Fitting an antibody to a charged helical face of RelE

A helical surface that mixes lysines and arginines with exposed leucines and phenylalanines poses a double problem. A binder must find partners for long, flexible, positive side chains while covering the greasy patches between them. The target here is the addiction module toxin RelE from the Bacteroidota/Chlorobiota group, and the binder is an antibody Fv. All structures and binding effects described here come from computation, not measurement.

Target sequence: MKVHLIRKETIQAYTLKNARSKSSFRLWLTAIRFADWQAPEDIQDTFGAADLLGNGSNRVVFDIGGNNYRMICKYAFGEKQVHLFVCWIGTHAAYDKLCKHNEQYTVNLY

Starting design: VH: EVQLVQSGGGLVKPGGSLRLSCAASGITFSDSWMSWVRQAPGKGLEWVSVIDSGGDTAYADSVKGRFTISRDNSKNTLYLQMNSLRAEDTAVYYCARENNDDDDDDAFDYWGQGTLVTVSS VL: DIQMTQSPSSLSASVGDRVTITCRASQSISNYLNWYQQKPGKAPKLLIYAANKLQSGVPSRFSGSGSETEFTLTISSLHPDDFATYYCQQTSLYSPITFGQGTKVEIK

The two are predicted to dock like this:
Amino acid sequence: MKVHLIRKETIQAYTLKNARSKSSFRLWLTAIRFADWQAPEDIQDTFGAADLLGNGSNRVVFDIGGNNYRMICKYAFGEKQVHLFVCWIGTHAAYDKLCKHNEQYTVNLY
Amino acid sequence: EVQLVQSGGGLVKPGGSLRLSCAASGITFSDSWMSWVRQAPGKGLEWVSVIDSGGDTAYADSVKGRFTISRDNSKNTLYLQMNSLRAEDTAVYYCARENNDDDDDDAFDYWGQGTLVTVSS
Amino acid sequence: DIQMTQSPSSLSASVGDRVTITCRASQSISNYLNWYQQKPGKAPKLLIYAANKLQSGVPSRFSGSGSETEFTLTISSLHPDDFATYYCQQTSLYSPITFGQGTKVEIK
Repeated sequence: MKVHLIRKETIQAYTLKNARSKSSFRLWLTAIRFADWQAPEDIQDTFGAADLLGNGSNRVVFDIGGNNYRMICKYAFGEKQVHLFVCWIGTHAAYDKLCKHNEQYTVNLY
Repeated sequence: EVQLVQSGGGLVKPGGSLRLSCAASGITFSDSWMSWVRQAPGKGLEWVSVIDSGGDTAYADSVKGRFTISRDNSKNTLYLQMNSLRAEDTAVYYCARENNDDDDDDAFDYWGQGTLVTVSS
Repeated sequence: DIQMTQSPSSLSASVGDRVTITCRASQSISNYLNWYQQKPGKAPKLLIYAANKLQSGVPSRFSGSGSETEFTLTISSLHPDDFATYYCQQTSLYSPITFGQGTKVEIK
């Protein structure tokens, strides 16, 4: 199924404030164009380092720029397309702080 | 001095395969983002593929599923494996380094000399 | 994908002339635009990045301006070494990298 990202503008706003992230997100956005996912585990076929969070959260964490950034998305598998919602973007260090408080399952900045 | 030295081009029939190489010196190759850019005879520039320092890749729509970009950091060498070649793949292929050291720079600051690939019956 | 349209496609000019080349994006690309020079049989050479920043080693007669959808490369006083084809390139998040079709600058 084709992936529908909600929203590219959220990523753009982050890169305008964090200019060093731009190239890494451009690569990620280019790769997502060819994603064809039928189930959550297929996300890892496109993004091998992606972390499916579990706990019924329907969330995945993408590594952006290796160890530099993390992006938390929520997914919904429909009949014709996958909806992918951007929940949070931050540095790896900020993501580690979220995890210390188990906030990665619930955070929603956007 | 930065140098990107290319090899591996030539003449191939439609449906054939070629592997291009780009050997780098004068840069920290393992930290560099590398791209392939092609130029059909008498035409403009077309981005083909990128590989980042961590090995993540992306491709232009026109080559996805047929071309594979890869790198060998121990040899400071970038590769492009081209399969299922078509006449429209005929071009000079350049390797290029993307400068992403600055906050607002995604430009190709170093280029190889170019390698001609001709796909003809 | 974002289409980059250059104008003119070619021009003839004399040494010492002021030359202006325009690049138009099909949608806003902020300042994510680069300019390259390419001579026959040679690889492209980066001139301008981030719309208006001069690459190291490029003569100061080259300058860039513009933002959003309309960008200009200017050569304030054309030199014999400046006869080449010029390309703009966008690196925005909304599209894979795309180039303009090129502008050929010839000596009159």

Residues are numbered sequentially along each chain, not by an antibody convention. At the start, acidic residues of the heavy CDR3 loop meet target Arg20, Lys22 and Arg26, while heavy Trp33 lies against target Ser23, Ser24 and Leu27. The light CDR3 loop reaches from target Lys8 to Arg33. Each round edits the best design so far, called the reference, and is compared with it.

Round 1 puts glutamine in place of light Ser92, which only grazes target Arg26. The design ranks far better and becomes the reference. The glutamine brushes target Lys22 and Arg26, while light Tyr94 loses its hydrogen bond to target Gln12. These modest changes do not explain so large a gain.

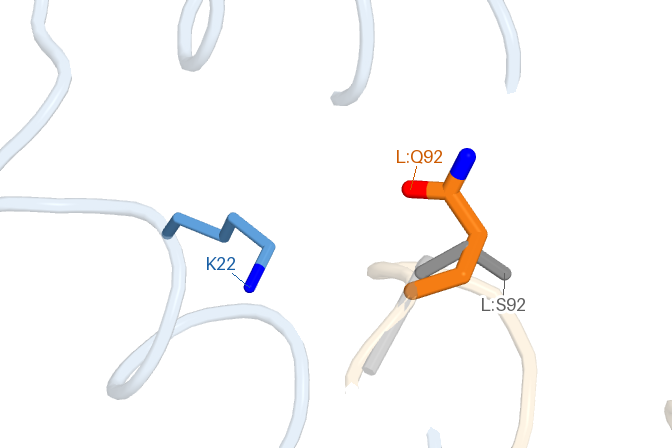
Glutamine in place of light Ser92 near target Lys22, with the old side chain gray, the new one orange and target residues blue. The close-ups each come from a single predicted structure, whose polar contacts are dashed; the text goes by what most predictions agree on, which may be fewer bonds.

Round 2 tries tyrosine in place of heavy Asn100, which makes faint contact with target Arg20 and Ser23. Predicted affinity is far lower. The tyrosine hydrogen-bonds to the backbone of target Arg20 and rests against Ser23, but the large ring may be awkward to accommodate in this loop.

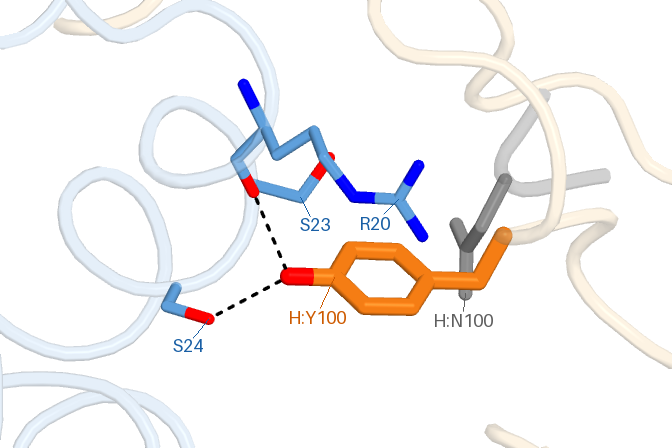
Tyrosine in place of heavy Asn100, with target Arg20, Ser23 and Ser24.

Round 3 combines glutamate in place of heavy Asp52, glycine in place of heavy Asp56, lysine in place of heavy Asp102 and phenylalanine in place of light Leu93. The first two aspartates border target Leu27, the third grazes Arg20, and the leucine nestles among target Ile11, Gln12, Thr15, Phe25, Arg26 and Leu29. The variant comes out far behind in the prediction, with no reliable binding position. Charge repulsion near target Arg20 or crowding at the leucine's site could each contribute.

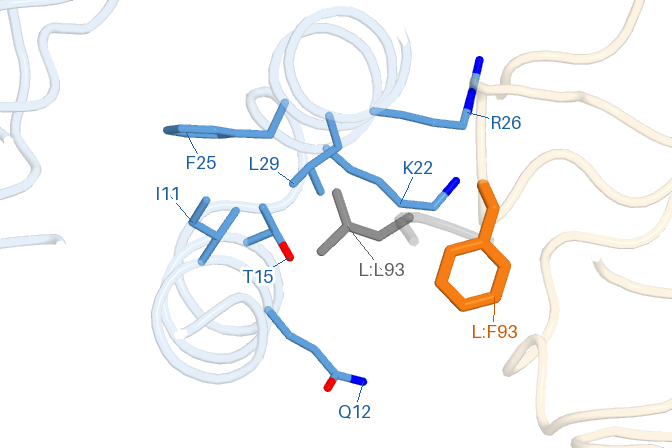
Phenylalanine in place of light Leu93, overlaid on the earlier pose, with target residues including Thr15, Phe25 and Leu29.

In round 4, tryptophan goes in place of light Tyr32, which leans on target Lys22. This is a far poorer predicted binder. The larger ring keeps that contact and reaches target Leu16, but heavy Val50 loses touch with target Leu27. The gain on one side may come with a shift elsewhere in the interface.

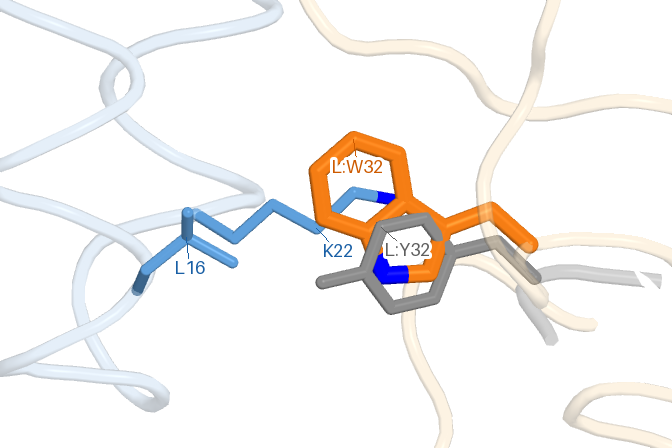
Tryptophan in place of light Tyr32, with target Leu16 and Lys22.

Round 5 puts phenylalanine in place of heavy Asp104, which has no steady target contact. On the light chain, it adds valine in place of Thr91, methionine in place of Leu93 and tyrosine in place of Pro96. The threonine hydrogen-bonds to target Lys22 and Arg26, the leucine sits by Phe25 and Leu29, and the proline rests against Arg33. The design ranks far worse and cannot be placed with confidence. Valine lacks threonine's hydroxyl, one possible cost among several.

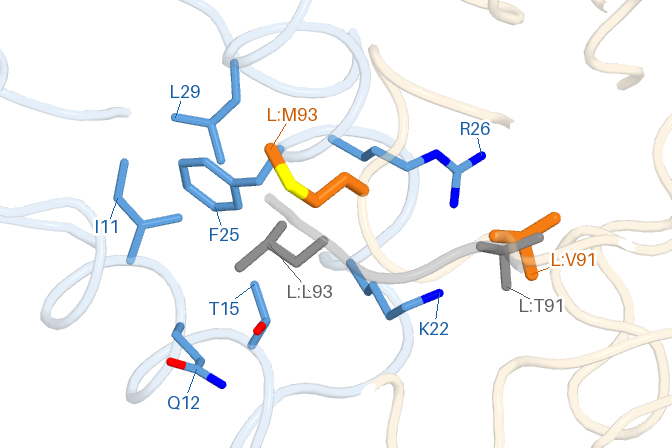
Methionine in place of light Leu93 and valine in place of light Thr91, overlaid on the earlier pose, with target residues including Lys22, Phe25 and Arg26.

Round 6 brings leucine in place of heavy Val50, aspartate in place of heavy Glu98, leucine in place of light Tyr94 and asparagine in place of light Pro96. On the target, the valine touches Leu27, the glutamate bonds with Ser23 and Arg26, the tyrosine covers Lys8 and Gln12, and the proline meets Arg33. Predicted affinity is far lower, and the model settles on no clear arrangement. The shorter acid might struggle to reach the arginine, though the edits cannot be separated.

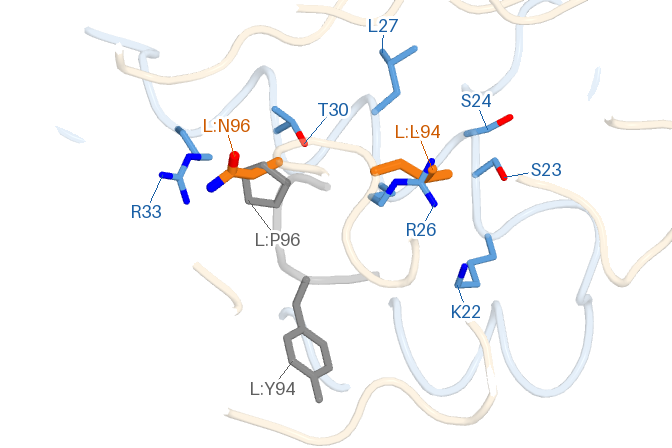
Leucine in place of light Tyr94 and asparagine in place of light Pro96, overlaid on the earlier pose, with target residues including Arg26, Thr30 and Arg33.

Round 7 tests leucine in place of light Tyr94 alone, where the ring lies against target Lys8 and Gln12. It ranks worse. The leucine touches the same residues, and heavy Asp102 gains contact with target Arg20. Perhaps the broad ring covers these long side chains more effectively in this setting.

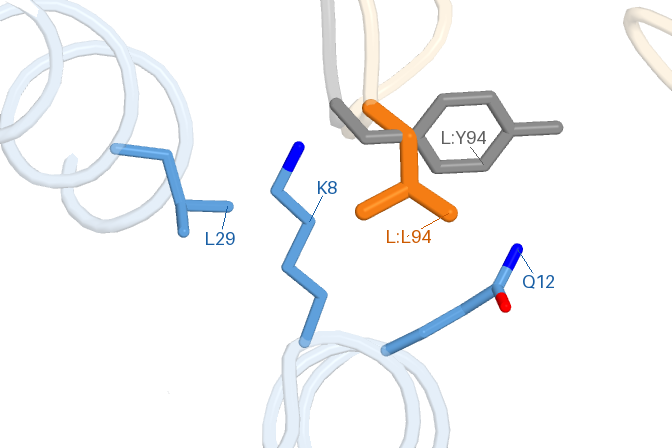
Leucine in place of light Tyr94, with target Lys8, Gln12 and Leu29.

Round 8 has glycine in place of heavy Asp104 and isoleucine in place of light Ser30, where neither old residue steadily touches the target. It also has tryptophan in place of light Tyr32, beside target Lys22, and leucine in place of light Tyr94, beside target Lys8 and Gln12. This is a better predicted binder, and the new reference carries all these edits forward.

The isoleucine reaches target Gln12 and Leu16, the tryptophan spans Leu16 and Lys22, and the leucine keeps only Lys8. The glycine stays clear of the target, but heavy Asn100 now hydrogen-bonds to target Ser23. The tryptophan and leucine each rank worse alone, so context matters. Joint nonpolar cover for target Leu16, or a more flexible heavy loop, could account for the gain, but neither is isolated.

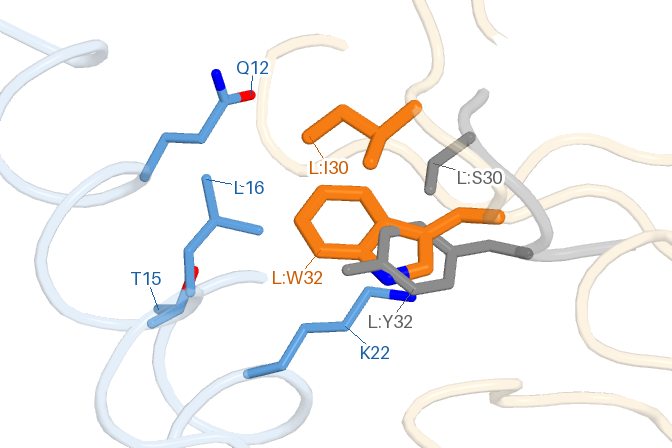
Tryptophan in place of light Tyr32 and isoleucine in place of light Ser30, with target Gln12, Thr15, Leu16 and Lys22.

Round 9 uses arginine in place of both heavy Tyr59, which skims target Thr30 and Phe34, and the noncontacting heavy Gly104. It adds isoleucine in place of light Leu93, beside target Phe25, and phenylalanine in place of light Pro96, beside target Arg33. The result ranks far worse. The phenylalanine spreads over target Thr30, Arg33 and Phe34, but the isoleucine misses Phe25. Heavy Asp61 loses its salt bridge to target Arg33, and heavy Asn100 lets go of target Ser23. The broader nonpolar contact may come at the expense of polar pairing.

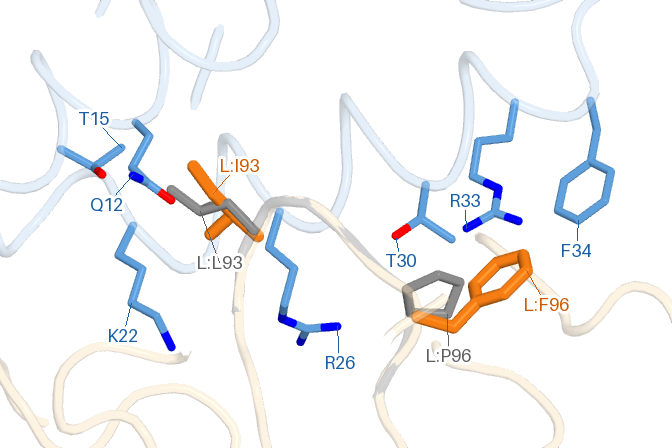
Isoleucine in place of light Leu93 and phenylalanine in place of light Pro96, with target residues including Thr15, Arg26 and Arg33.

Round 10 places glutamine in place of heavy Asp56, arginine in place of heavy Tyr59, glutamate in place of heavy Asp106 and isoleucine in place of light Leu94. On the target, the first two graze Leu27 and the Thr30 and Phe34 patch, respectively. Heavy Asp106 bonds with target Lys22, Ser23 and Arg26, and the leucine touches Lys8. The design comes out far behind in the prediction. The glutamate keeps the same partners and the glutamine meets target Leu27 more fully, though heavy Asn100 loses its hydrogen bond. The contacts leave the size of the drop unexplained.

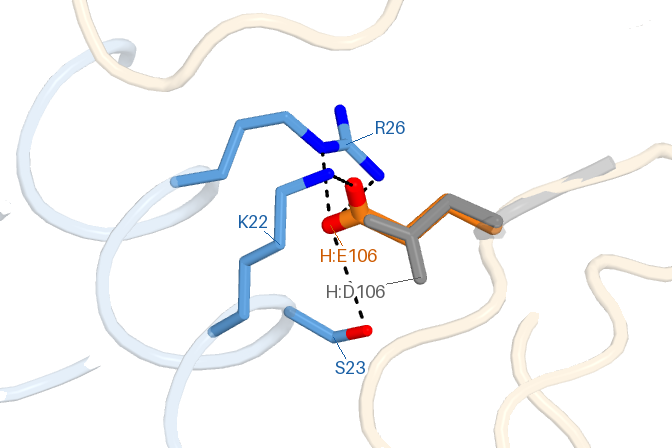
Glutamate in place of heavy Asp106, with target Lys22, Ser23 and Arg26.

Round 11 combines threonine in place of heavy Tyr59, serine in place of heavy Asp106, phenylalanine in place of light Trp32 and glutamine in place of light Thr91. The tyrosine skims target Thr30 and Phe34, while the other old residues all engage target Lys22, through charge, packing and hydrogen bonding respectively. Predicted affinity is far lower, with no dependable model of the complex. Disturbing the lysine's surroundings and removing an acid from beside target Arg26 are plausible causes.

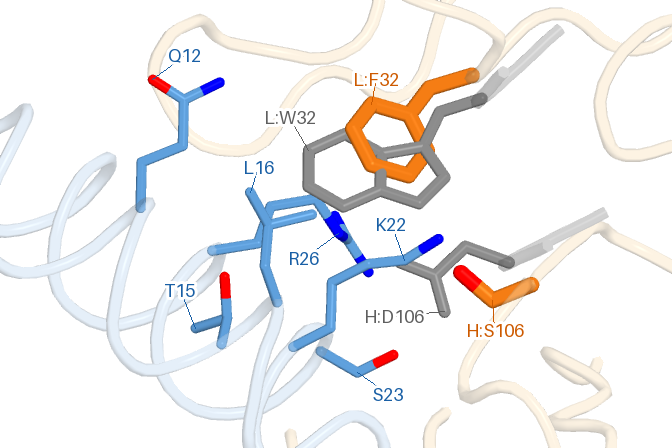
Serine in place of heavy Asp106 and phenylalanine in place of light Trp32, with target residues including Leu16, Lys22 and Arg26.

Round 12 tries serine in place of heavy Asp56, lysine in place of heavy Tyr59, asparagine in place of light Trp32 and valine in place of light Ile97. The tryptophan covers target Leu16 and Lys22, while the others only brush target Leu27, Thr30, Phe34 or Arg26. A far poorer predicted binder results, and its placement is uncertain. A small, polar asparagine would probably cover the target leucine badly, although the other edits may share the blame.

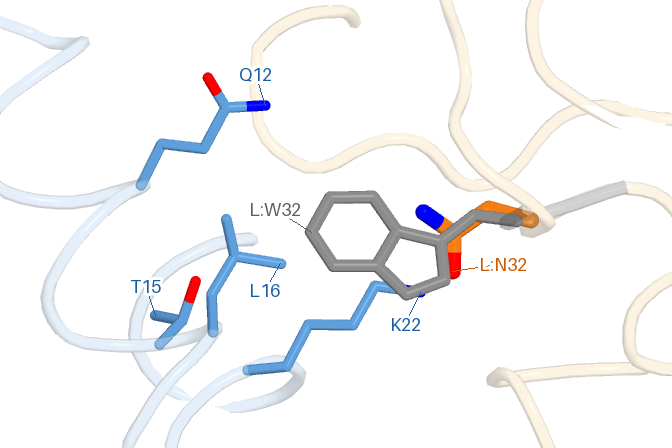
Asparagine in place of light Trp32, with target Gln12, Thr15, Leu16 and Lys22.

In round 13, glycine goes in place of light Pro96, whose ring rests against target Arg33. The variant ranks worse. Glycine hardly reaches the arginine, and heavy Trp47 loses contact with target Thr30. Proline likely supplies both a packing surface and a fixed loop shape.

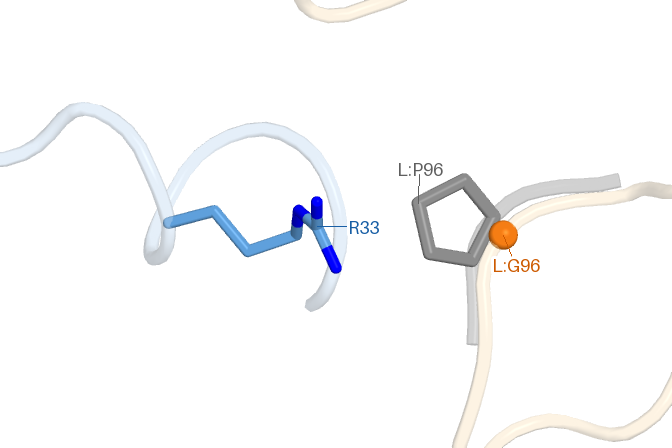
Glycine in place of light Pro96, with target Arg33.

Round 14 puts glutamine in place of heavy Asn100, which now touches and hydrogen-bonds to target Ser23. Predicted affinity is lower. The longer amide only grazes the serine, and light Ile30 loses contact with target Gln12. Together with the earlier tyrosine, this suggests that the position suits a short side chain.

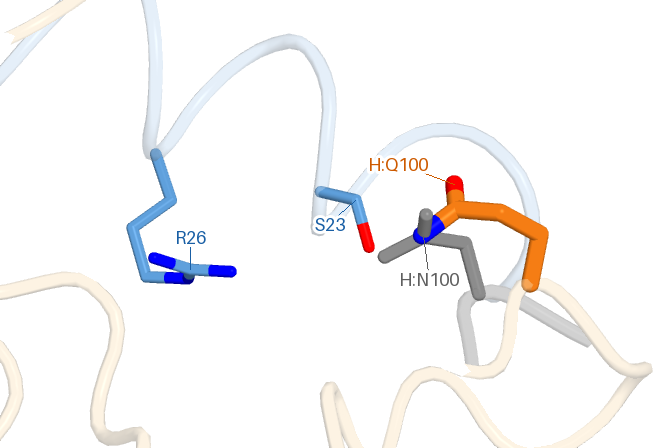
Glutamine in place of heavy Asn100, with target Ser23 and Arg26.

Round 15 reverses a charge, with lysine in place of heavy Glu98, a salt-bridge partner of target Arg26. It comes out behind in the prediction. The lysine rests against target Ser23, which heavy Asn100 no longer holds. Light Thr91 and Gln92 gain backbone hydrogen bonds to target Arg26, but these apparently cannot make up for trading attraction for repulsion.

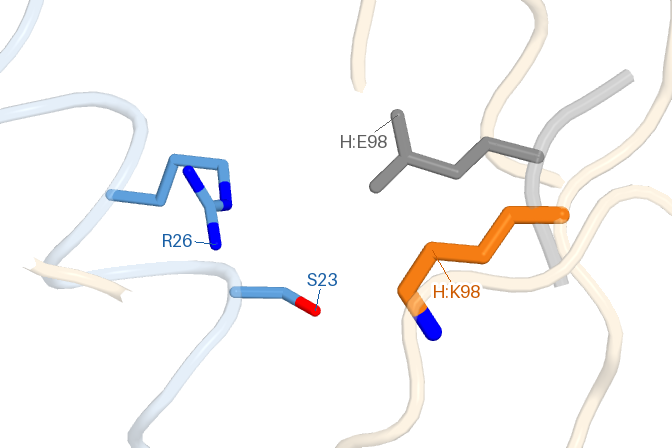
Lysine in place of heavy Glu98, with target Ser23 and Arg26.

Round 16 has valine in place of heavy Thr57, arginine in place of heavy Tyr59, proline in place of heavy Asp105 and alanine in place of light Pro96. The old heavy residues lightly touch target Leu27 and Ala31, Thr30 and Phe34, and Lys22, respectively, and the light proline meets target Arg33. The design ranks far worse and yields no trustworthy pose. Adding one proline and removing another could reshape both CDR3 loops.

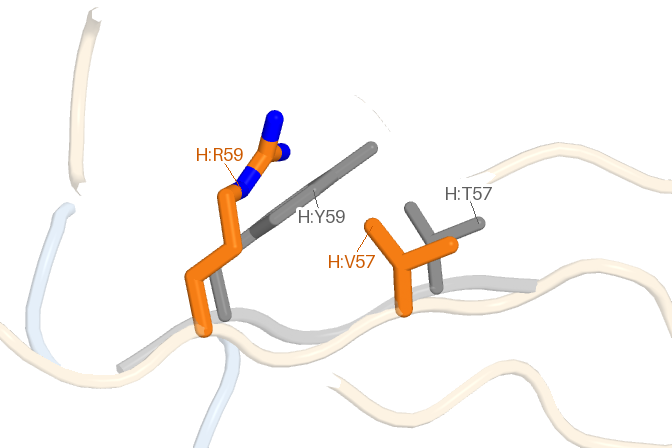
Valine in place of heavy Thr57 and arginine in place of heavy Tyr59, overlaid on the earlier pose, with no target residue close enough to draw.

Round 17 edits only the heavy chain, with alanine in place of Asp52, histidine in place of Asp56, asparagine in place of Asp102 and histidine in place of Gly104. The first two border target Leu27, the third forms a salt bridge with target Arg20, and the glycine has no steady contact. This is a far poorer predicted binder. Heavy His56 meets the leucine as heavy Ala52 recedes from it. Heavy Asn102 cannot keep the salt bridge, and heavy Asp106 loses its hydrogen bond to target Ser23. Shedding so much negative charge probably suits this basic surface poorly.

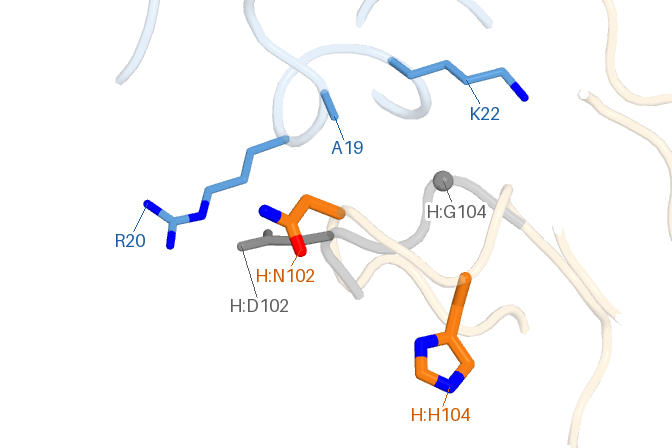
Asparagine in place of heavy Asp102 and histidine in place of heavy Gly104, with target Ala19, Arg20 and Lys22.

Round 18 tests glutamine in place of heavy Tyr59, which skims target Thr30 and Phe34. The design ranks about the same, and the reference stays. Glutamine makes equally faint contact, suggesting that the ring contributes little here.

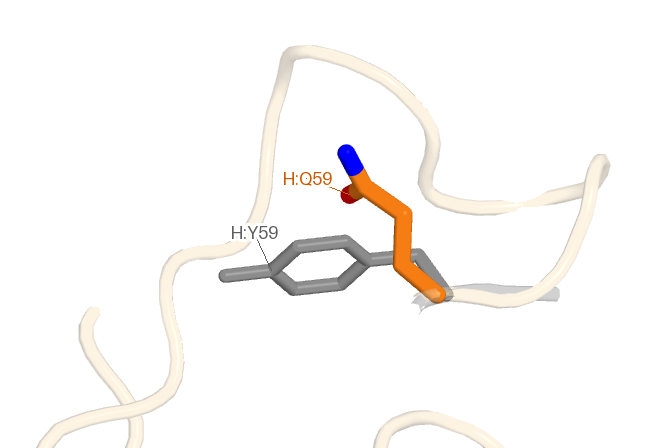
Glutamine in place of heavy Tyr59, with no target residue close enough to draw.

The best design overall is the reference from round 8, which ranks far better than the start and has a confidently predicted interface. It carries heavy Gly104 and light Ile30, Trp32, Gln92 and Leu94.

Final design: VH: EVQLVQSGGGLVKPGGSLRLSCAASGITFSDSWMSWVRQAPGKGLEWVSVIDSGGDTAYADSVKGRFTISRDNSKNTLYLQMNSLRAEDTAVYYCARENNDDDGDDAFDYWGQGTLVTVSS VL: DIQMTQSPSSLSASVGDRVTITCRASQSIINWLNWYQQKPGKAPKLLIYAANKLQSGVPSRFSGSGSETEFTLTISSLHPDDFATYYCQQTQLLSPITFGQGTKVEIK

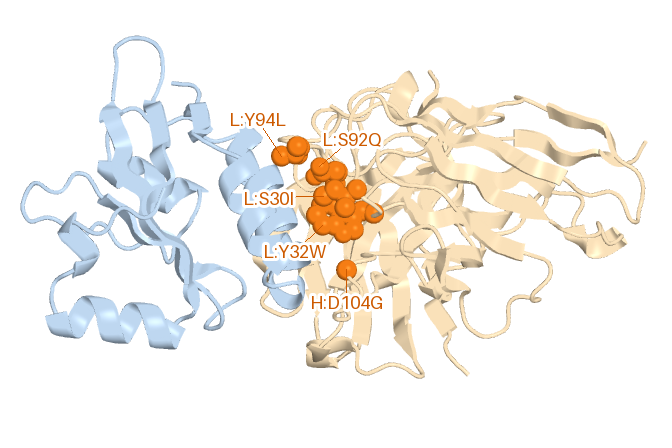
The whole final complex, with the target pale blue, the binder pale orange and side chains that differ from the start as orange spheres.

For this target, the predictions favor acids facing the basic side chains: heavy Glu98 at target Arg26, heavy Asp106 at Lys22 and Arg26, heavy Asp102 at Arg20, and heavy Asp61 and light Asp1 at Arg33. Only the glutamate is tested alone. They also favor a short amide at heavy 100 for target Ser23, proline at light 96 against target Arg33, and glutamine at light 92, which hydrogen-bonds to target Gln12 in the final model.

Between the charges, the favored design supplies nonpolar cover. Heavy Trp33 lies over target Leu27, light Leu93 meets target Phe25, and light Ile30 and Trp32 share target Leu16, while light Thr91 hydrogen-bonds to the neighboring target Lys22. Light Trp32 and Leu94 are supported only in combination with the other edits of their round. The predictions argue against putting positive charge opposite target Arg26, enlarging heavy Asn100, loosening the light CDR3 loop with glycine at 96, or changing several established contacts at once.